# Editing a minibinder against a Streptomyces DUF3558 domain-containing protein

Target sequence: MAAPGSPGAAPGRGASGWLWAVGGAVAASAVWASVMFAAGAFSSEPSPDLAGYSYTSDLCAATSLTAFKDAHYKPKQYTGTASKDPNPRHSGAQEKSMDTMWCDISMEQEKASSSDYSSTFVYSTATLHKKTDPEPEFADGYRAYEKQDVSGGYTVEPVAGLGDEAFLVTRKENGSSGSSYVILGVRDGWMTYQSTWSSYTSTSGSTKQPSSTEVATMLKSSATETLKQLRTSGAR

Starting binder: MKFKDLPQELQAAIRNGAIDFIEFSEKKGIPISADDKELNLMISDLIDIYPDYAEYFKSENFLKEVKELKK

Structure prediction before any mutation:
Amino acid sequence: MAAPGSPGAAPGRGASGWLWAVGGAVAASAVWASVMFAAGAFSSEPSPDLAGYSYTSDLCAATSLTAFKDAHYKPKQYTGTASKDPNPRHSGAQEKSMDTMWCDISMEQEKASSSDYSSTFVYSTATLHKKTDPEPEFADGYRAYEKQDVSGGYTVEPVAGLGDEAFLVTRKENGSSGSSYVILGVRDGWMTYQSTWSSYTSTSGSTKQPSSTEVATMLKSSATETLKQLRTSGAR
Amino acid sequence: MKFKDLPQELQAAIRNGAIDFIEFSEKKGIPISADDKELNLMISDLIDIYPDYAEYFKSENFLKEVKELKK
């Protein structure tokens, strides 16, 4: 996986409106983390330690939005042609080696101007690993972000007090305005959880955007409550 | 390769951006159907960020899948 050098990624492109909140190189990182856990394939014996977490087909129902609402974000209420698209979106699958769940919530700021293009979403996944212990590769998967040879780069730091281990990944700003990208990854036994904040807005100065630190606080708070909910709904 | 073969988070990012753009364009009174220039800019950005998928982003299959997201 040669990291795509994204020196030409220009998330600060004008208000023409085709800019998406993808300035954070979202997909390569998510795929990498998922593939690494699945490819670990050390079929030694042990029964999975799911740490009390249970599968749900609707991770969005378990997802806490309190921290985002306190920061004046709410799930976006689409109008016009877009109103036919569901928001939030969720799905999940149960397979022999793992159960996966995801939730995608498009968000809007309560006071944002409708004259400026913006795209903000929180994307969350939870995986119950059933054949391969994710622990040996979990930390390496997140630390690898710092070694990617991409423009802007990432900062990775451990997070204490959330699951058995957790990491926060922040895309460094690279001359762009209005973009932010923050990932929180958590492992608790053989459960892994990831929450991604991706945001872009085409204008500066019209609406205050949260700092990466404020976003990290929101993601940590949401993850704490969401994981509590996933354990509460399952048998222990 | 099909759109559904992309990582789920990338699918979500593309979908969210497209839907947000459709809504924004309607509110501004801009034609909803992007001309080739706007679409090419989006594709160029995707390729810059995710070069492993560049051939797919250039394909007719991808363009068809994106149009169907507009429903």

All structures here, and all verdicts on binding, are computed rather than measured.

## I19F

Should the I19F variant be expected to bind worse than the working design?

Prediction: Yes, worse, so it is set aside. In binder helix 1, both isoleucine and phenylalanine lie against target Y78, A82 and D85. The pose shifts, but the unchanged partners leave the loss unexplained.

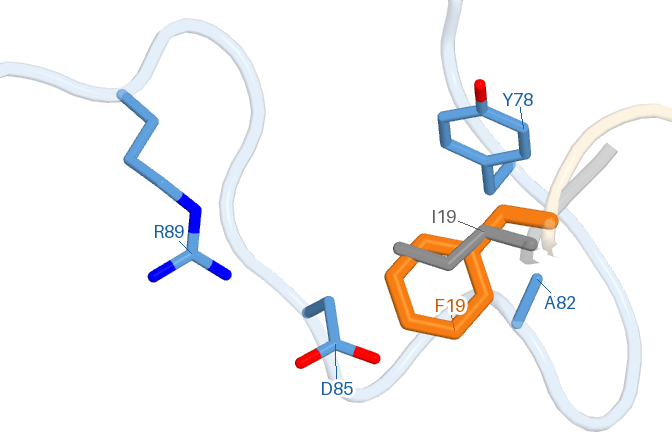
I19F beside target Y78, A82, D85 and R89, with the old side chain gray, the new one orange and target residues blue. Throughout, dashed lines are the polar contacts of just the one model drawn; the text goes by what most predictions agree on, which may be fewer bonds.

## Q8L

Does Q8L sacrifice predicted binding strength?

Prediction: No, strength is roughly preserved, and the working design stands. Leucine, like glutamine, rests on target W102 from helix 1. The pose moves and binder A18 meets target W18, but a greasier side chain brings no clear benefit.

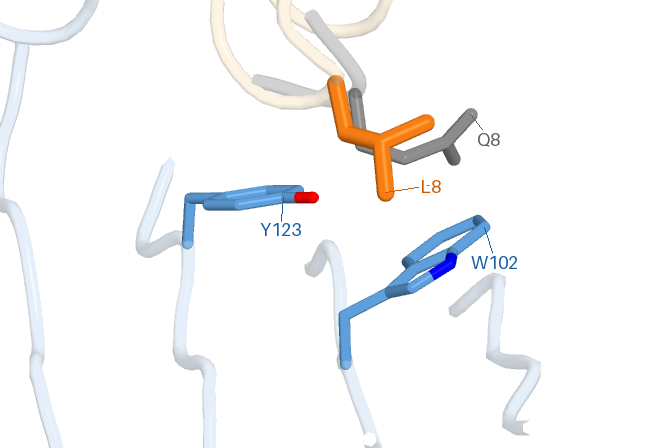
Q8L with target W102 and Y123.

## F21Y/I32L/M42N

Is F21Y/I32L/M42N positive, negative or null for predicted affinity?

Prediction: Strongly negative, most likely, and it is dropped. Binder F21 in helix 1 lies on target Y117, binder M42 in helix 2 lies on target W18, and binder loop residue I32 has no lasting partner. The variant cannot be placed reliably. Added polarity may disturb packing, but no edit is isolated.

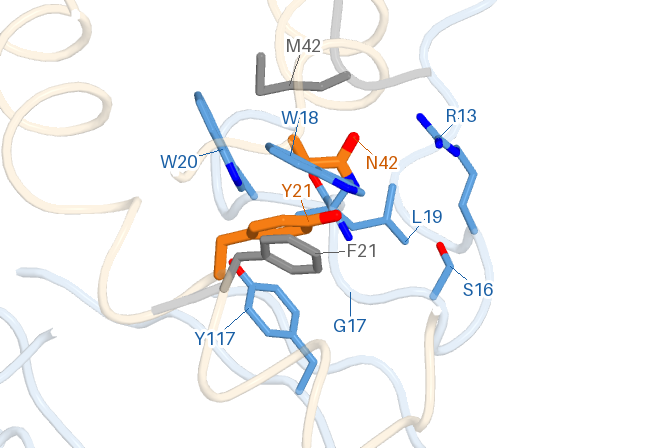
F21Y and M42N overlaid on the earlier pose, near target W18, L19 and Y117.

## L46K

Would L46K be expected to bind less well than the working design?

Prediction: Yes, far less well, so leucine stays. Binder L46 in helix 2 has no stable target contact, yet lysine leaves the binding pose uncertain. Leucine may support the binder's own hydrophobic core, where a charge would be costly.

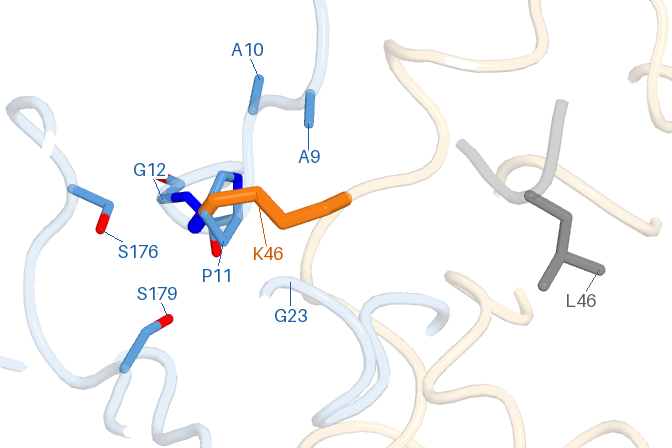
L46K overlaid on the earlier pose, near target P11, S176 and S179.

## A18R/K27E/L46Q

Does A18R/K27E/L46Q give up predicted strength?

Prediction: Yes, a great deal, and the edits are discarded. Binder A18 and L46 have no consistent target partners, while binder K27 in helix 1 only grazes target T79. No dependable pose emerges. Another polar replacement for L46 fits the core explanation, although the bulky arginine or the charge reversal could also matter.

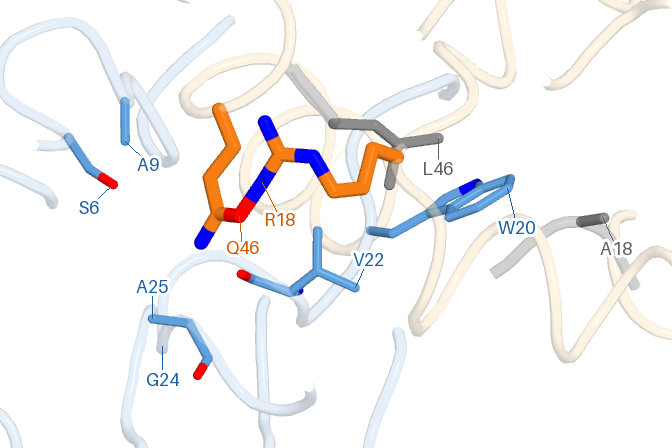
L46Q and A18R overlaid on the earlier pose, near target A9, W20 and V22.

## I14F/F21L/L41Y

How does I14F/F21L/L41Y rate for predicted affinity: positive, negative or null?

Prediction: Very negative, most likely, so none is kept. Binder F21 loses the ring that meets target Y117, while binder I14 (helix 1) and L41 (helix 2), neither a regular contact, gain rings. The variant has no trustworthy pose. Crowding within the binder is possible, but the cause is unresolved.

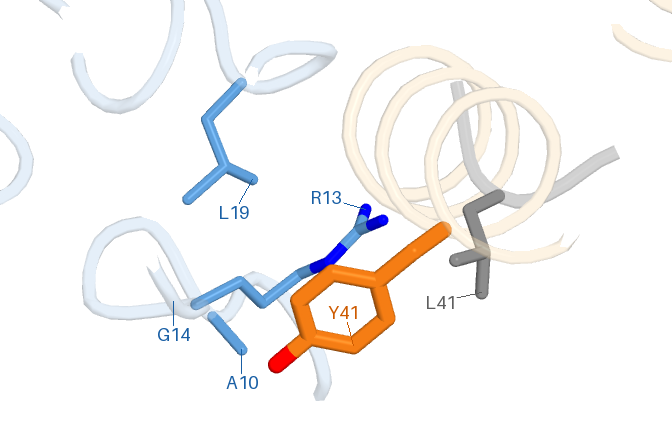
L41Y overlaid on the earlier pose, near target A10, R13 and L19.

## I19K/M42I/D45Y

Should I19K/M42I/D45Y bind worse than the working design in the model?

Prediction: Yes, much worse, and the working design is unchanged. Binder I19 lies on target Y78, A82 and D85, binder M42 touches target W18, and binder D45 in helix 2 brushes target L19. With the variant's placement uncertain, the loss cannot be assigned to any one edit.

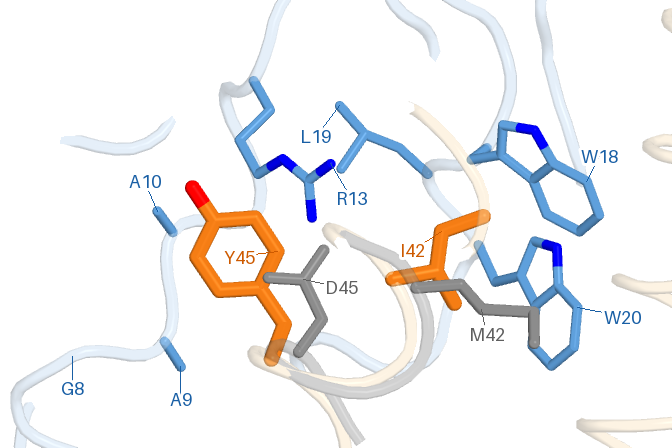
M42I and D45Y overlaid on the earlier pose, near target R13, W18 and L19.

## F21I/E23R/P51G

Is predicted strength sacrificed by F21I/E23R/P51G?

Prediction: Yes, heavily, and the variant is dropped. Binder E23 in helix 1 forms a salt bridge with target K76, which arginine would be expected to repel. Binder F21 also loses its ring beside target Y117, and glycine may loosen a binder loop that has no firm contact at P51. No reliable pose separates these possibilities.

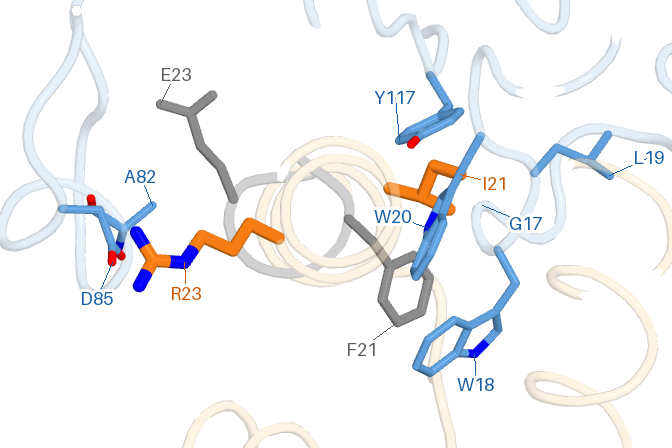
E23R and F21I overlaid on the earlier pose, near target A82, D85 and Y117.

## E23N

Is E23N a positive, negative or null edit for predicted affinity?

Prediction: Negative, most likely, so glutamate stays. Asparagine still touches target Y78 but loses the salt bridge to target K76 and the hydrogen bonds to target T79. The pose shifts, and binder N16, I19 and D20 lose some packing. Glutamate's reach and charge both appear useful.

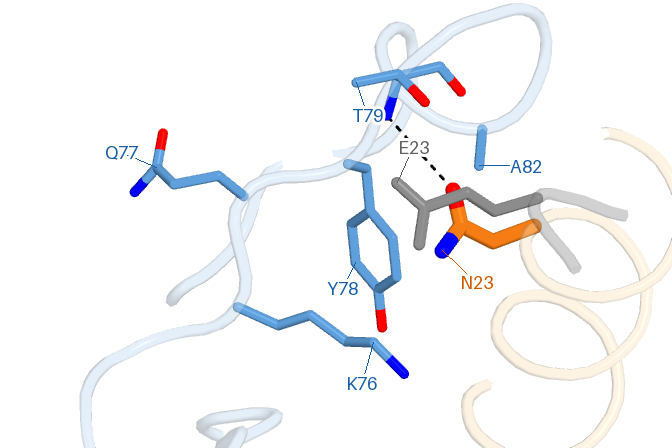
E23N with target K76, Y78 and T79.

## D45Y

Is D45Y alone expected to bind worse than the working design?

Prediction: No, it should bind far better, and it becomes the working design. Aspartate hardly reaches the target. In a shifted pose, tyrosine packs against target S179 and Y200 and hydrogen-bonds to target S198 and the S180 backbone. A ring with a polar tip seems well suited to these strands. Binder L41 now meets target Y117 and Y200, and binder E9 bonds to target Y181, though helix 1 gives up some packing. The earlier loss with I19K/M42I/D45Y therefore probably involves the companion edits.

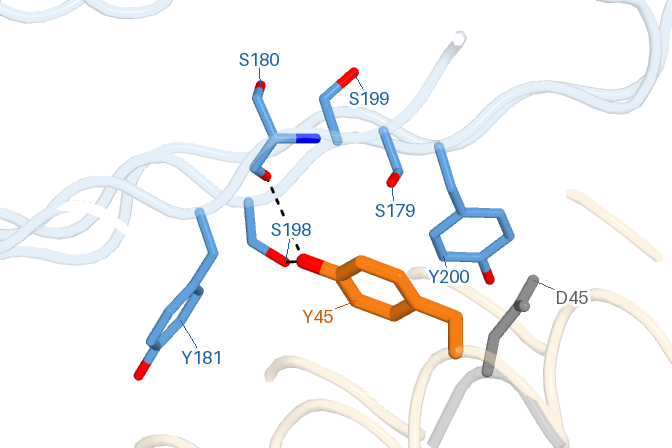
D45Y with the old binder overlaid on the new pose, beside target S179, S180, S198 and Y200.

## N16D

Does N16D cost predicted binding strength?

Prediction: Yes, a lot, so asparagine stays. Binder N16 in helix 1 hydrogen-bonds to target D104 and lies against target F121. With aspartate there is no convincing pose, plausibly because a hydrogen-bond donor becomes a negative charge facing another.

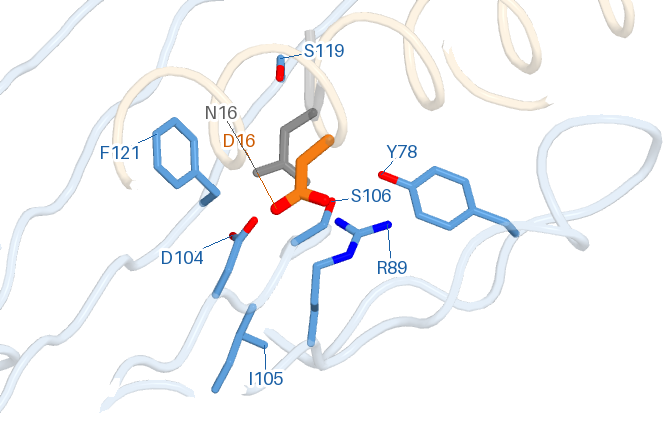
N16D overlaid on the earlier pose, near target D104, S106 and F121.

## A12V/I19F/F24Y

For predicted affinity, is A12V/I19F/F24Y positive, negative or null?

Prediction: Positive, most likely, and all three helix 1 edits carry forward. Alanine touches target Y123, whereas valine also reaches target D104 and F121, perhaps filling spare room. Binder F19 keeps target Y78, A82 and D85 as partners, and binder Y24 keeps target D116 and Y117.

Elsewhere, binder Y45 gains target S199 and binder K70 gains target T81, while binder E9 and G17 lose hydrogen bonds to target T196 and Y117, respectively. Credit belongs to the set: I19F alone scores worse in the starting binder, so it may be context-dependent or simply outweighed.

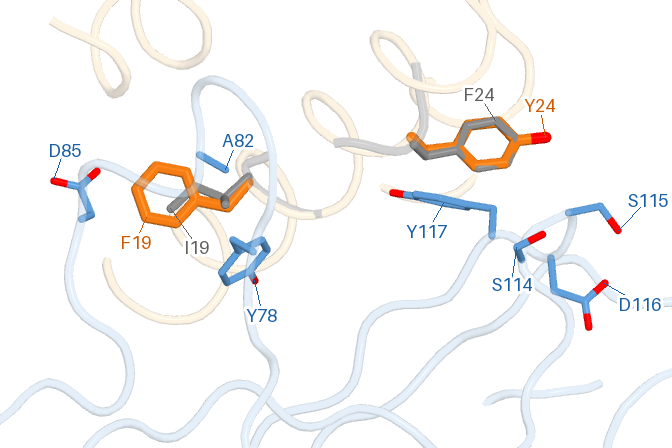
I19F and F24Y with target Y78, A82, D85, D116 and Y117.

## S44K/D52E/L69M

Should S44K/D52E/L69M be expected to bind worse than the working design?

Prediction: No, about the same, and it is not adopted. Binder position 44 in helix 2 has no lasting contact either way. Binder loop residue E52 newly reaches target P4, binder position 69 in helix 4 loses a faint touch on target D85, and binder L41 picks up target T201. These changes appear peripheral.

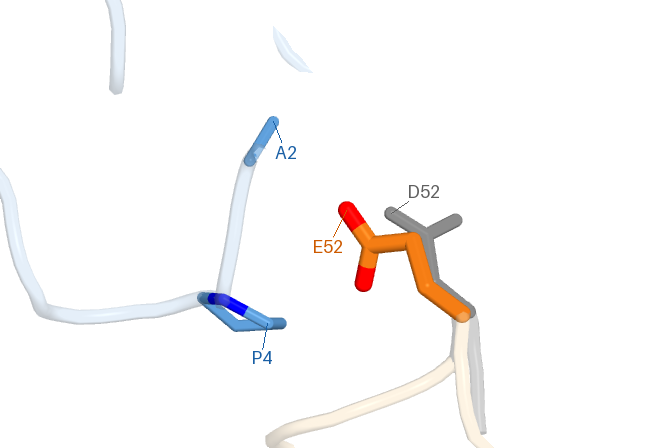
D52E with target A2 and P4.

## I22V/E26K/K70R

Does I22V/E26K/K70R sacrifice modelled binding strength?

Prediction: Yes, severely, so it is set aside. All three binder positions border target T81: I22 skims it, K70 leans on it from helix 4, and E26 in helix 1 hydrogen-bonds to it, backbone included. The variant's pose is uncertain. Lysine cannot accept hydrogen bonds as glutamate does, making E26K a plausible but unproven cause.

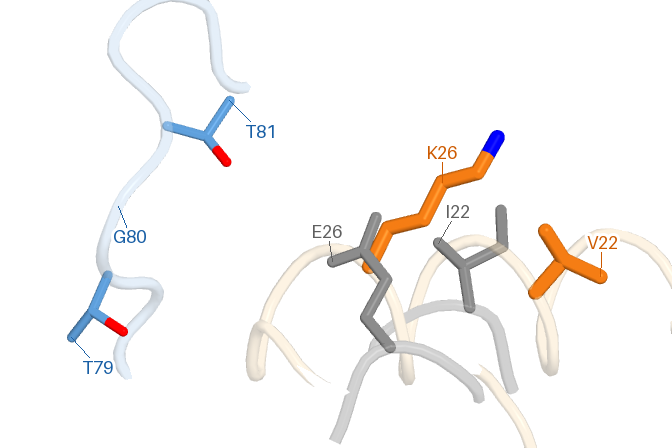
E26K and I22V with target T79, G80 and T81.

## I49A

Would I49A be positive, negative or null for predicted affinity?

Prediction: Sharply negative, most likely, so isoleucine stays. From helix 2, it packs against target R171 and Y181, whereas alanine only grazes target Y154. Binder G17 regains its bond to target Y117, but binder Y45 loses target S199. Hydrophobic bulk here probably helps seat the helix.

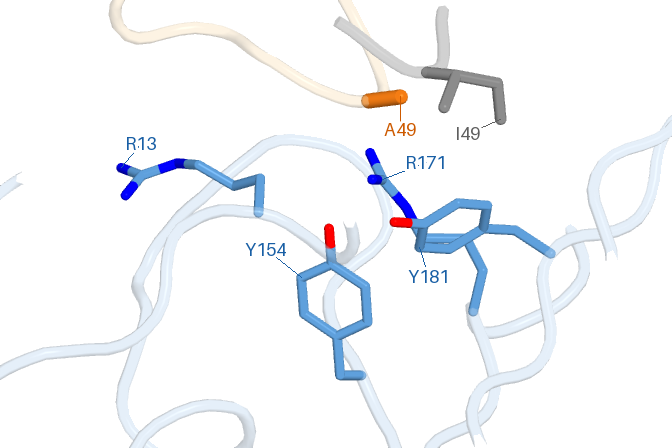
I49A with target Y154, R171 and Y181.

## D20Y/Y45G/Y50K

Is D20Y/Y45G/Y50K expected to bind worse than the working design?

Prediction: Yes, far worse, and it is not kept. Tyrosine at binder position 20 in helix 1 packs more broadly and bonds to the target M107 backbone, but forfeits the salt bridge to target K76 and hydrogen bonds to target Y78 and S119. Binder G45 scarcely reaches target S179 and Y200. Binder loop residue K50 bonds to target Y181, which tyrosine only brushed.

The pose shifts, and binder Y24 and L41 lose packing. New hydrogen bonds apparently fail to compensate. Removing Y45 is a likely contributor, given the effect of D45Y alone.

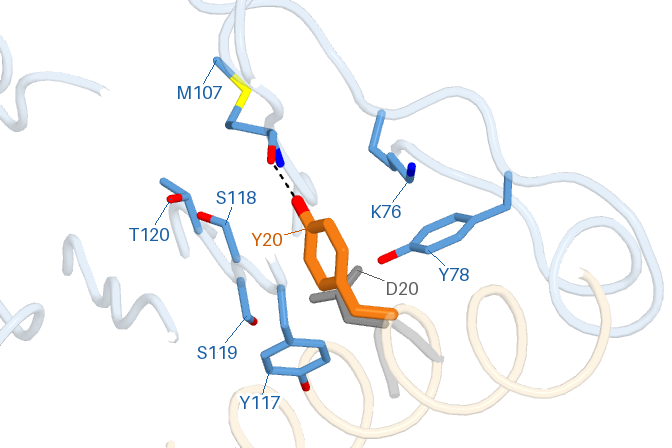
D20Y with target K76, Y78, M107 and S119.

## The best design and what the target favors

The best design is A12V/I19F/F24Y/D45Y, predicted to bind far better than the starting binder, with a confidently modelled interface.

Its sequence: MKFKDLPQELQVAIRNGAFDFIEYSEKKGIPISADDKELNLMISYLIDIYPDYAEYFKSENFLKEVKELKK

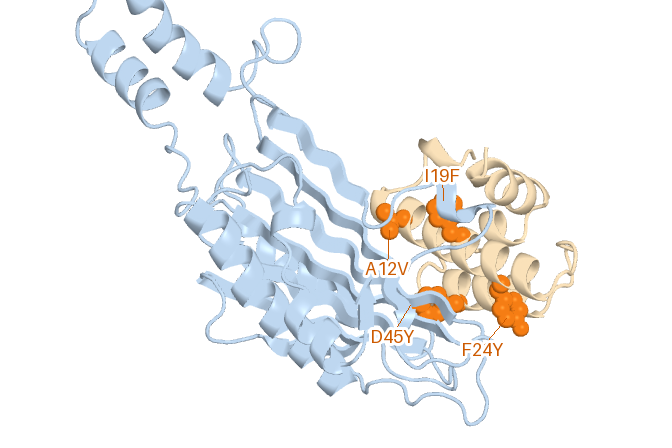
The final complex, with the target pale blue, the binder pale orange and side chains that differ from the start as orange spheres.

On binder helix 2, the predictions favor tyrosine at position 45, against target S179, S180, S198 and Y200, and hydrophobic bulk at 49, against target R171 and Y181. Leucine is favored at 46, probably for the fold.

On binder helix 1, they favor a neutral hydrogen-bond donor at 16, facing target D104, and glutamate at 23, facing target K76 and T79. Keeping binder D20 by target K76, F21 by target Y117 and E26 by target T81 also looks prudent, though these change only in combinations. Binder V12, F19 and Y24 are supported as a set.

The predictions disfavor a negative charge at binder position 16, a short neutral side chain at 23, polar residues at 46 and a small one at 49.